Scientist: The target is the (S)-ureidoglycine aminohydrolase cupin domain-containing protein from Dietzia lutea, possibly just one domain: MTYPDARIISGDPAAVGLRLFQSDDGRVASGFARHAPSEVWIELPVDEVLLCLEGHVTITPDEGEPVDVRPGELVWLPAGTNATWRFHETTVDVFNVVKRAQA

The starting binder is a nanobody: QVQLVQSGGGLVQAGGSLRLSCAASVRLSDLTAMGWYRQAPGKQRELVADIRRGGSTNYADSGKGRFTISRDNAKNTVYLQMNRLKPEDTAVYYCHAQEGGWYPKFAWGQGTQVTVSS

Co-folded model of the target and the binder:
Amino acid sequence: MTYPDARIISGDPAAVGLRLFQSDDGRVASGFARHAPSEVWIELPVDEVLLCLEGHVTITPDEGEPVDVRPGELVWLPAGTNATWRFHETTVDVFNVVKRAQA
Amino acid sequence: QVQLVQSGGGLVQAGGSLRLSCAASVRLSDLTAMGWYRQAPGKQRELVADIRRGGSTNYADSGKGRFTISRDNAKNTVYLQMNRLKPEDTAVYYCHAQEGGWYPKFAWGQGTQVTVSS
């Protein structure tokens, strides 16, 4: 079973999360997360759809263009996206993650 | 929740060595990473070194070549060997662990002061 991996680059994200839903097969989960100002590199082995509720995060893929995510904005991060997440301020989001089927 | 208990630290003269230890309340194989961060007064907490579940290690430039992270899976413990210490290494050192899941969860040890006198 592969989970997202992370490395804190600076600060303390003080991450707090609440999982609201998880499918019976364990492949889908949804919930809320809050991060304090920080910078975190995240290895993402699952698809993630993220809705920002409060704050501001910039997501910079290792290979790709940075994406600013502000309240009301929705972003999709494909499985295999490794990126640096910079939380400019306390940020609250809704996450939805989906594990891809194994080949 | 993962509990992390640190030991080691203290006062040492420049050029000296210290070894920090951190014991986890779970098996290290249940964590995706463990490591050490430090925080000097007025600064943000910053990475010193970490070791991933698979054994790969990463070091910040400030300690590269002087610091070595290692683990003992049987004791659920991670160690930071710090050699050739400098006054700039003075900080509170925090053990850090990451749990996997649908979102990375982080745990911190209580912190230990390392003071390097000239």
């Amino acid at each position: 079973m592969t989970y997202p991996d992370a490395r804190i680059i600076s600060g303390d994200p003080a991450a707090v999360g609440l999982r609201l839903f998880q499918s019976d097969d364990g492949r889908v989960a949804s919930g809320f997360a809050r991060h304090a100002p920080s910078e975190v590199w995240i290895e993402l082995p699952v698809d993630e759809v993220l809705l920002c509720l409060e704050g501001h995060v910039t997501i910079t893929p290792d290979e790709g263009e940075p994406v600013d995510v502000r309240p009301g904005e929705l972003v999709w991060l494909p499985a295999g996206t490794n990126a640096t997440w910079r939380f400019h301020e306390t940020t609250v989001d809704v996450f939805n993650v989906v594990k891809r089927a194994q080949a | 929740q993962v509990q992390l208990v640190q030991s080691g630290g203290g006062l040492v003269q420049a050029g000296g060595s210290l070894r920090l230890s951190c014991a986890a309340s779970v098996r290290l194989s249940d964590l995706t990473a463990m490591g050490w961060y430090r925080q000097a007064p007025g600064k943000q907490r910053e990475l010193v070194a970490d070791i991933r579940r698979g054994g790969s290690t990463n070091y910040a430039d400030s300690g590269k070549g002087r610091f070595t992270i290692s683990r003992d899976n049987a004791k659920n413990t991670v160690y930071l060997q710090m050699n050739r210490l400098k006054p700039e290494d003075t900080a509170v050192y925090y053990c850090h662990a990451q749990e996997g899941g649908w979102y990375p969860k982080f745990a911190w040890g209580q912190g230990t002061q390392v003071t390097v006198s000239s």

With each chain numbered sequentially, how does the binder sit?

Colleague: Every structure and outcome here is a prediction, with no measurements behind it. The binder lies along the target's N-terminal stretch. In CDR2, Asp50 and Arg52 form salt bridges with target Arg7 and Asp5, respectively. Framework Tyr37 and Trp108 flank target Ile8. In CDR3, Gln98 hydrogen-bonds to target Asp5 and Ala6, while Trp102 reaches over to target Ala29 and Val97.

Scientist: The first round changes binder asparagine 58 to tyrosine. Asn58, in CDR2, rests against target Arg7. What does that do to binding?

Colleague: Predicted binding is essentially unchanged. Tyr58 meets the same arginine, and binder Gly101 gains a backbone hydrogen bond with target Tyr3, to no evident benefit. The starting sequence remains the working design.

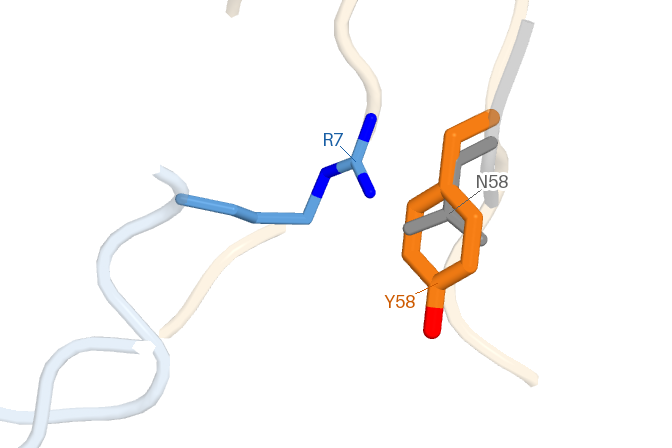
Binder asparagine 58 to tyrosine beside target Arg7, with the old side chain gray, the new one orange and target residues blue. Dashes in these pictures mark polar contacts in a single prediction; a bond that most other predictions lack is treated as absent in the text.

Scientist: Take binder glutamine 98 to methionine. Gln98 hydrogen-bonds to target Asp5 and the Ala6 backbone. Is the variant worse?

Colleague: Yes, it is predicted to be worse, and is dropped. No reliable placement emerges. Methionine is similar in size but has no amide, so those hydrogen bonds probably matter.

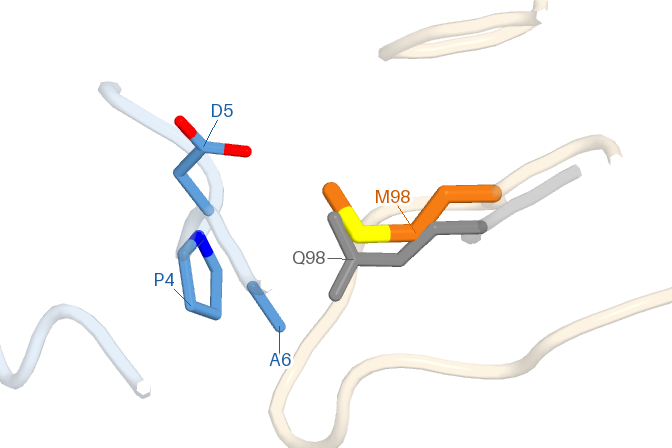
Binder glutamine 98 to methionine, with target Pro4, Asp5 and Ala6.

Scientist: Now binder tyrosine 103 to isoleucine, in CDR3. Tyr103 only grazes target Ala15. Does the variant hold on as well?

Colleague: Yes, and better, by prediction, so it becomes the working design. Ile103 settles against target Ala33 and Phe95, and binder Trp102 gains target Pro4, though binder Leu47 loses Arg7. A compact hydrophobic side chain seems to fit this nonpolar strand surface better.

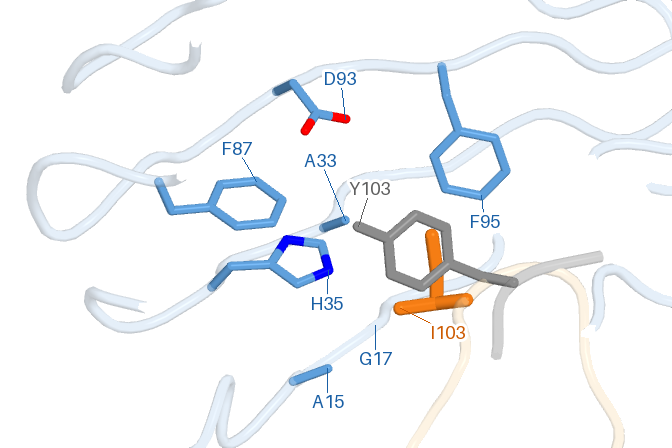
Binder tyrosine 103 to isoleucine, with target residues including Ala15, Ala33 and Phe95.

Scientist: Next is binder tryptophan 102 to phenylalanine. Trp102 now touches target Met1, Tyr3, Pro4, Ala29, Val46, Phe95 and Val97, and hydrogen-bonds to Gln22. Is stronger binding likely?

Colleague: No, the prediction is weaker binding, so Trp102 stays. Phe102 meets just target Arg19 and Phe95. The smaller ring probably cannot span the same surface, and it has no hydrogen-bond donor.

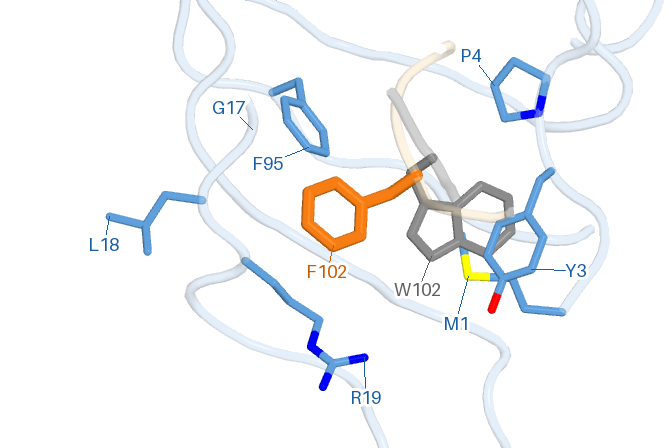
Binder tryptophan 102 to phenylalanine, with target residues including Tyr3, Pro4, Arg19 and Phe95.

Scientist: Consider binder lysine 105 to threonine, in CDR3, where Lys105 leans on target Ala15. Stronger or weaker candidate?

Colleague: Stronger, the predictions suggest, and it is carried forward. Thr105 still touches Ala15. Binder Ile103 gains target Gly17, binder Pro104 gains target Pro4, and binder Gln98 trades its hydrogen bond to the Pro4 backbone for one to Asp5, with less packing there. A short polar side chain may help the loop settle.

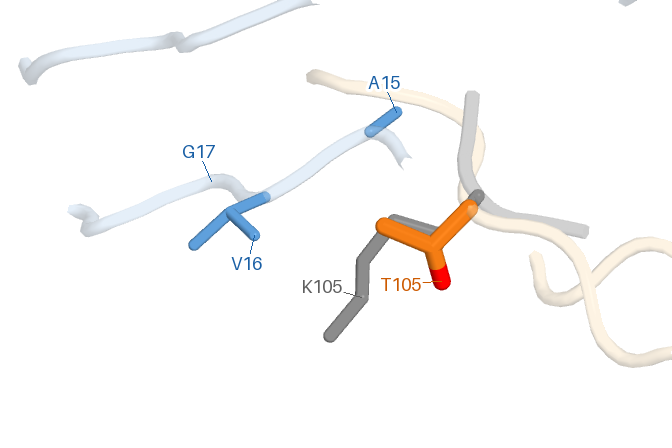
Binder lysine 105 to threonine, with target Ala15, Val16 and Gly17.

Scientist: This round pairs binder glycine 101 to threonine with isoleucine 103 to valine. Gly101 brushes target Tyr3 and Pro4; Ile103 contacts target Gly17, Ala33 and Phe95. Which ranks higher, variant or working design?

Colleague: The working design is predicted to bind more strongly, and stays. Both positions keep their partners, but binder Gln98 loses its hydrogen bond to target Asp5. Threonine may constrain the loop, or valine may fill less space; the effects can't be separated.

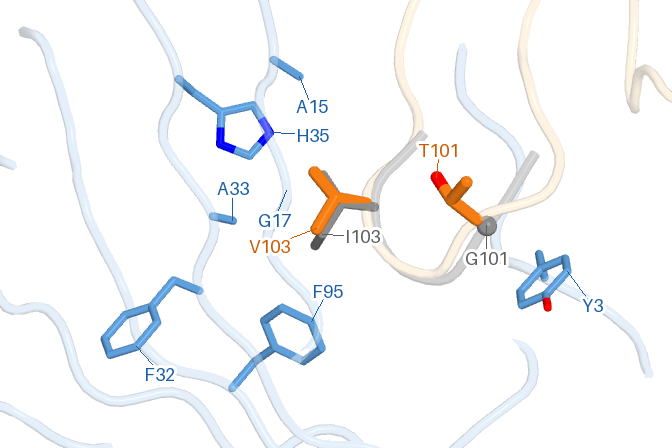
Binder isoleucine 103 to valine, from the variant also carrying glycine 101 to threonine, with target residues including Tyr3, Ala33 and Phe95.

Scientist: What about binder threonine 105 to isoleucine? Thr105 touches target Ala15. How does binding respond?

Colleague: Predicted binding falls sharply, so Thr105 stays. Ile105 still meets Ala15, but binder Trp102 loses target Gln22 and Ala29, and binder Gln98 switches back from Asp5 to the Pro4 backbone. Binder Pro104 gains target Ile42. Extra bulk or the missing hydroxyl may shift the loop, though these contacts hardly explain so large a drop.

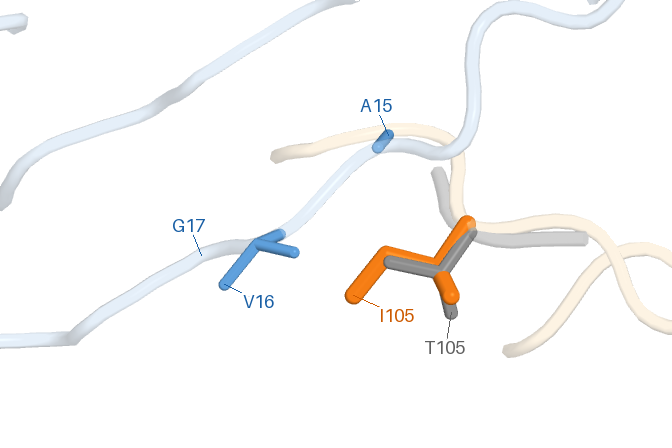
Binder threonine 105 to isoleucine, with target Ala15, Val16 and Gly17.

Scientist: Now binder arginine 52 to aspartate, with threonine 105 to tyrosine. Arg52 pairs with target Asp5 and hydrogen-bonds to the Ala6 backbone, close to Arg7; Thr105 touches target Ala15. Is this worse?

Colleague: Yes, far worse in the predictions, and neither mutation is kept. The binder finds no dependable position. Aspartate could repel target Asp5, and tyrosine could crowd the loop. Either or both may be responsible.

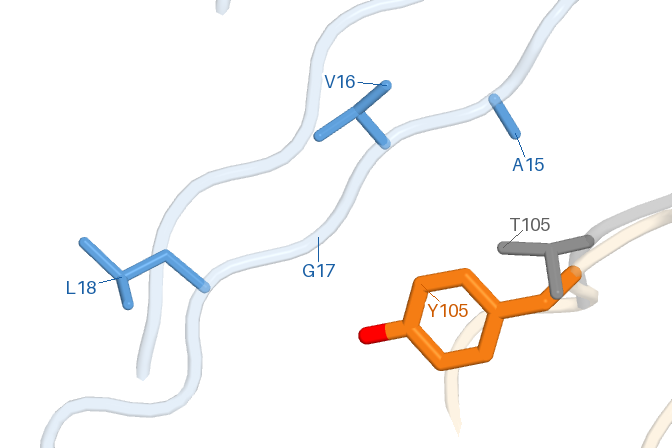
Binder threonine 105 to tyrosine, from the variant also carrying arginine 52 to aspartate, with target Ala15, Val16, Gly17 and Leu18.

Scientist: Take binder histidine 96 to isoleucine. His96, at the base of CDR3, scarcely reaches target Ile8. Is the hold as good?

Colleague: It is computed to be better, making this the working design. Ile96 is just as distant. Binder Thr32 and Gln98 now pack against target Asp5, with Gln98 hydrogen-bonding to the Pro4 backbone instead of Asp5, while binder Trp102 loses target Gln22 and Ala29. The contacts give no clear explanation; isoleucine may support the loop's base.

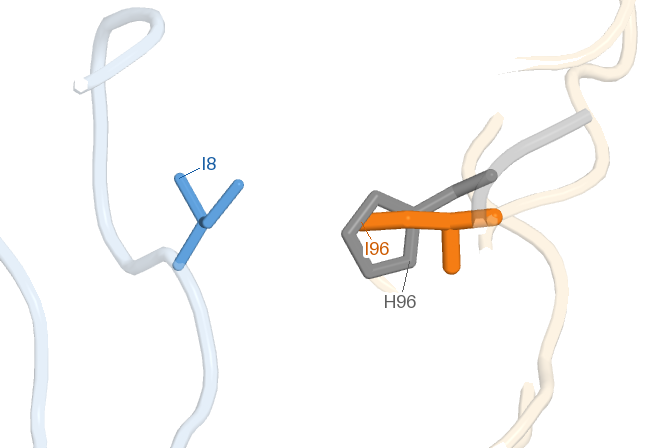
Binder histidine 96 to isoleucine, with target Ile8.

Scientist: Next, binder threonine 32 to alanine and isoleucine 103 to leucine. Thr32, in CDR1, rests on target Asp5; Ile103 on target Gly17, Ala33 and Phe95. Is that likely to strengthen binding?

Colleague: No, much weaker binding is expected, and both are dropped. Ala32 meets target Tyr3 instead, and Leu103 keeps only Ala33. Binder Trp102 regains target Ala29 but loses Met1 and Tyr3. Leucine's different branching may fit poorly, but the alanine could equally contribute.

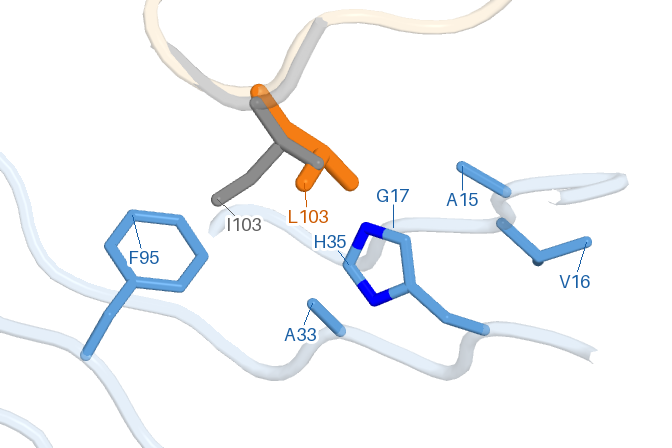
Binder isoleucine 103 to leucine, from the variant also carrying threonine 32 to alanine, with target residues including Gly17, Ala33 and Phe95.

Scientist: How about binder arginine 52 to isoleucine? Arg52 forms a salt bridge with target Asp5 and lies near the like-charged Arg7. Stronger or weaker?

Colleague: Much weaker, as modelled, so Arg52 stays. Ile52 merely skims Arg7, and binder Thr32 loses Asp5. The salt bridge apparently outweighs any repulsion between the arginines.

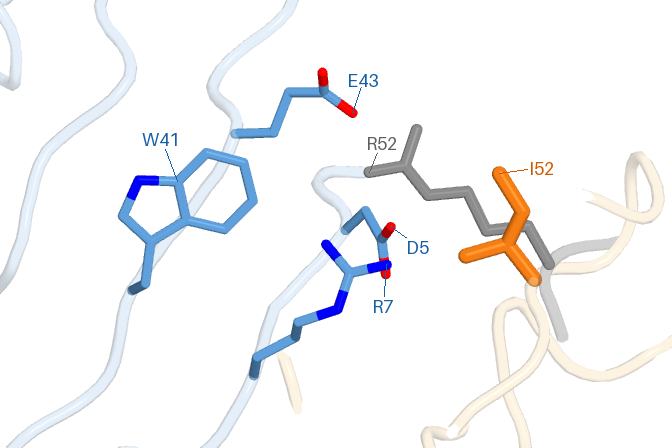
Binder arginine 52 to isoleucine, with target residues including Asp5 and Arg7.

Scientist: This round combines binder asparagine 58 to tyrosine with glycine 100 to asparagine. Asn58 contacts target Arg7; Gly100, in CDR3, hardly touches target Tyr3. Which binds more strongly, variant or working design?

Colleague: The variant, by prediction, so both mutations enter the working design. Tyr58 keeps Arg7 and Asn100 packs against Tyr3, though binder Phe106 loses target Ala6. Tyr58 alone was neutral earlier, which hints at Asn100, but that was a different background and Asn100 never appears alone.

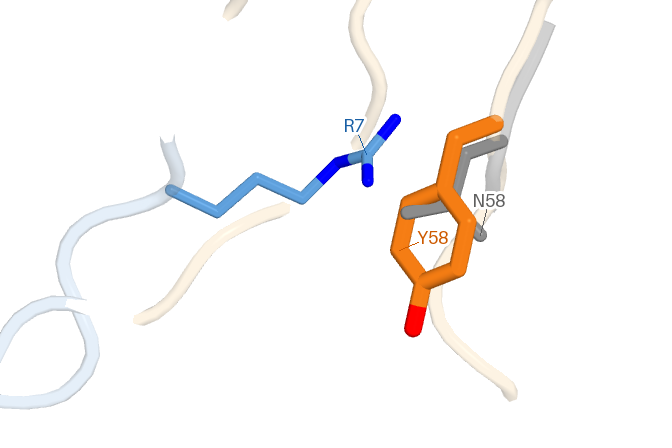
Binder asparagine 58 to tyrosine, from the variant also carrying glycine 100 to asparagine, with target Arg7.

Scientist: Now binder phenylalanine 106 to tyrosine. Phe106, in CDR3, lies against target Ile8 and Pro13. What happens to binding?

Colleague: It is predicted to weaken, so Phe106 stays. Tyr106 has the same partners, leaving the cause unclear. A hydroxyl may be unwelcome beside these nonpolar residues.

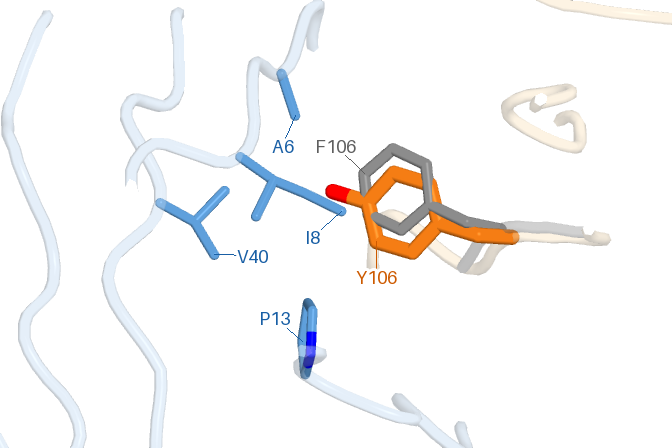
Binder phenylalanine 106 to tyrosine, with target Ala6, Ile8, Pro13 and Val40.

Scientist: Consider binder proline 104 to glycine. Pro104, in CDR3, nestles against target Ala6 and Ile42. Is that worse?

Colleague: Yes, predicted binding is far worse, with no convincing arrangement of the complex. Pro104 stays. Its ring probably supplies both packing and rigidity, and glycine offers neither.

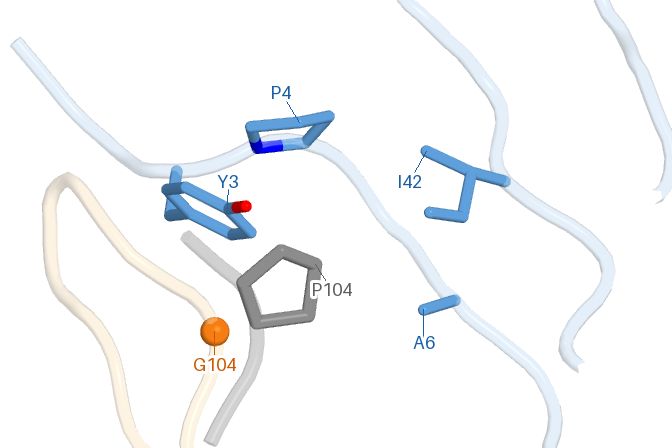
Binder proline 104 to glycine, with target Tyr3, Pro4, Ala6 and Ile42.

Scientist: Binder arginine 52 to isoleucine comes up again, in the current working design. Here Arg52 contacts target Arg7, pairs with Asp5 and hydrogen-bonds to the Ala6 backbone. Does the variant hold on as well?

Colleague: No, its predicted hold is far poorer, and it is discarded. Ile52 only grazes Asp5. Binder Trp102 regains target Ala29, which seemingly cannot offset the lost polar bonds.

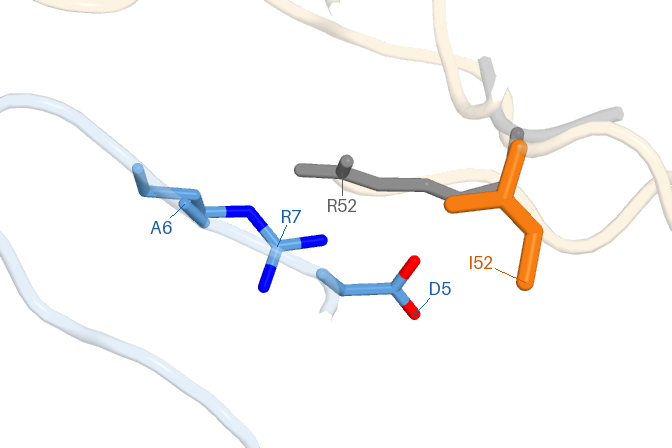
Binder arginine 52 to isoleucine, with target Asp5, Ala6 and Arg7.

Scientist: And binder arginine 52 to leucine, replacing those same contacts with target Asp5, Ala6 and Arg7? Is stronger binding likely?

Colleague: No, it is expected to be much weaker, so Arg52 remains. Leu52 does pack against Asp5, and binder Trp102 again picks up target Ala29. Packing apparently cannot replace arginine's charge and hydrogen bonding.

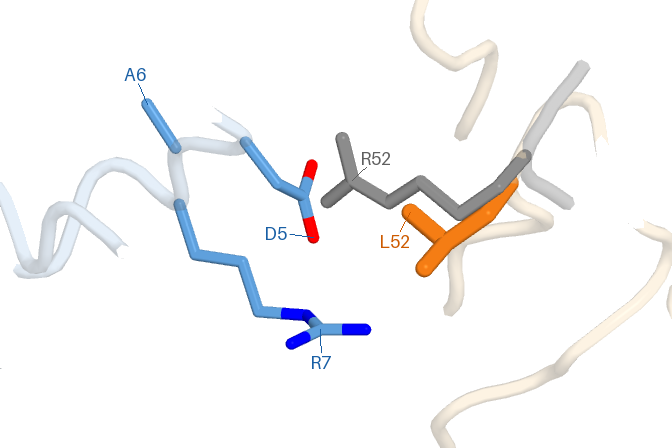
Binder arginine 52 to leucine, with target Asp5, Ala6 and Arg7.

Scientist: Which design is best overall?

Colleague: The working design, with Tyr58, Ile96, Asn100, Ile103 and Thr105. It has a confidently modelled interface and is predicted to bind far better than the start: QVQLVQSGGGLVQAGGSLRLSCAASVRLSDLTAMGWYRQAPGKQRELVADIRRGGSTYYADSGKGRFTISRDNAKNTVYLQMNRLKPEDTAVYYCIAQENGWIPTFAWGQGTQVTVSS

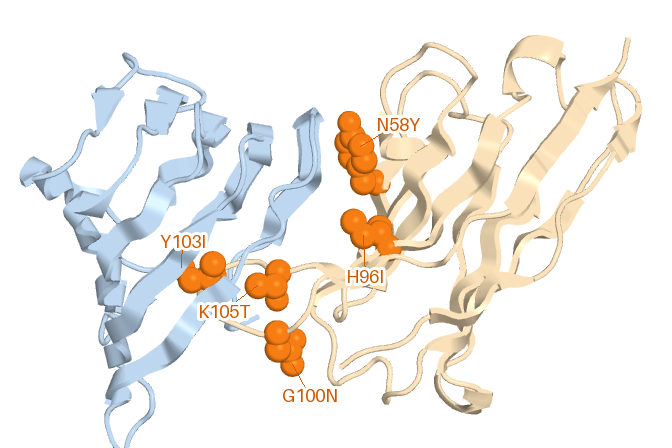
The final complex, with the target pale blue, the binder pale orange and side chains that differ from the start as orange spheres.

Scientist: So what does this target want from a binder?

Colleague: The predictions favor polar partners along its N-terminal stretch: binder Arg52 for target Asp5, and Gln98 for the nearby backbone. Binder Asp50 pairs with target Arg7 and Tyr37 meets target Ile8, though neither is varied.

They also favor closely fitted nonpolar side chains in CDR3: broad Trp102 against target Tyr3, Pro4, Val46 and Val97; Ile103 against Ala33 and Phe95; rigid Pro104 against Ala6 and Ile42; and Phe106 against Ile8 and Pro13. In supporting roles, the binder does best with small, polar Thr105, with Ile96, and with Tyr58 and Asn100 together.

On this evidence, avoid hydrophobic replacements at binder positions 52 and 98, a smaller ring at 102, glycine at 104, bulk at 105 and an added hydroxyl at 106.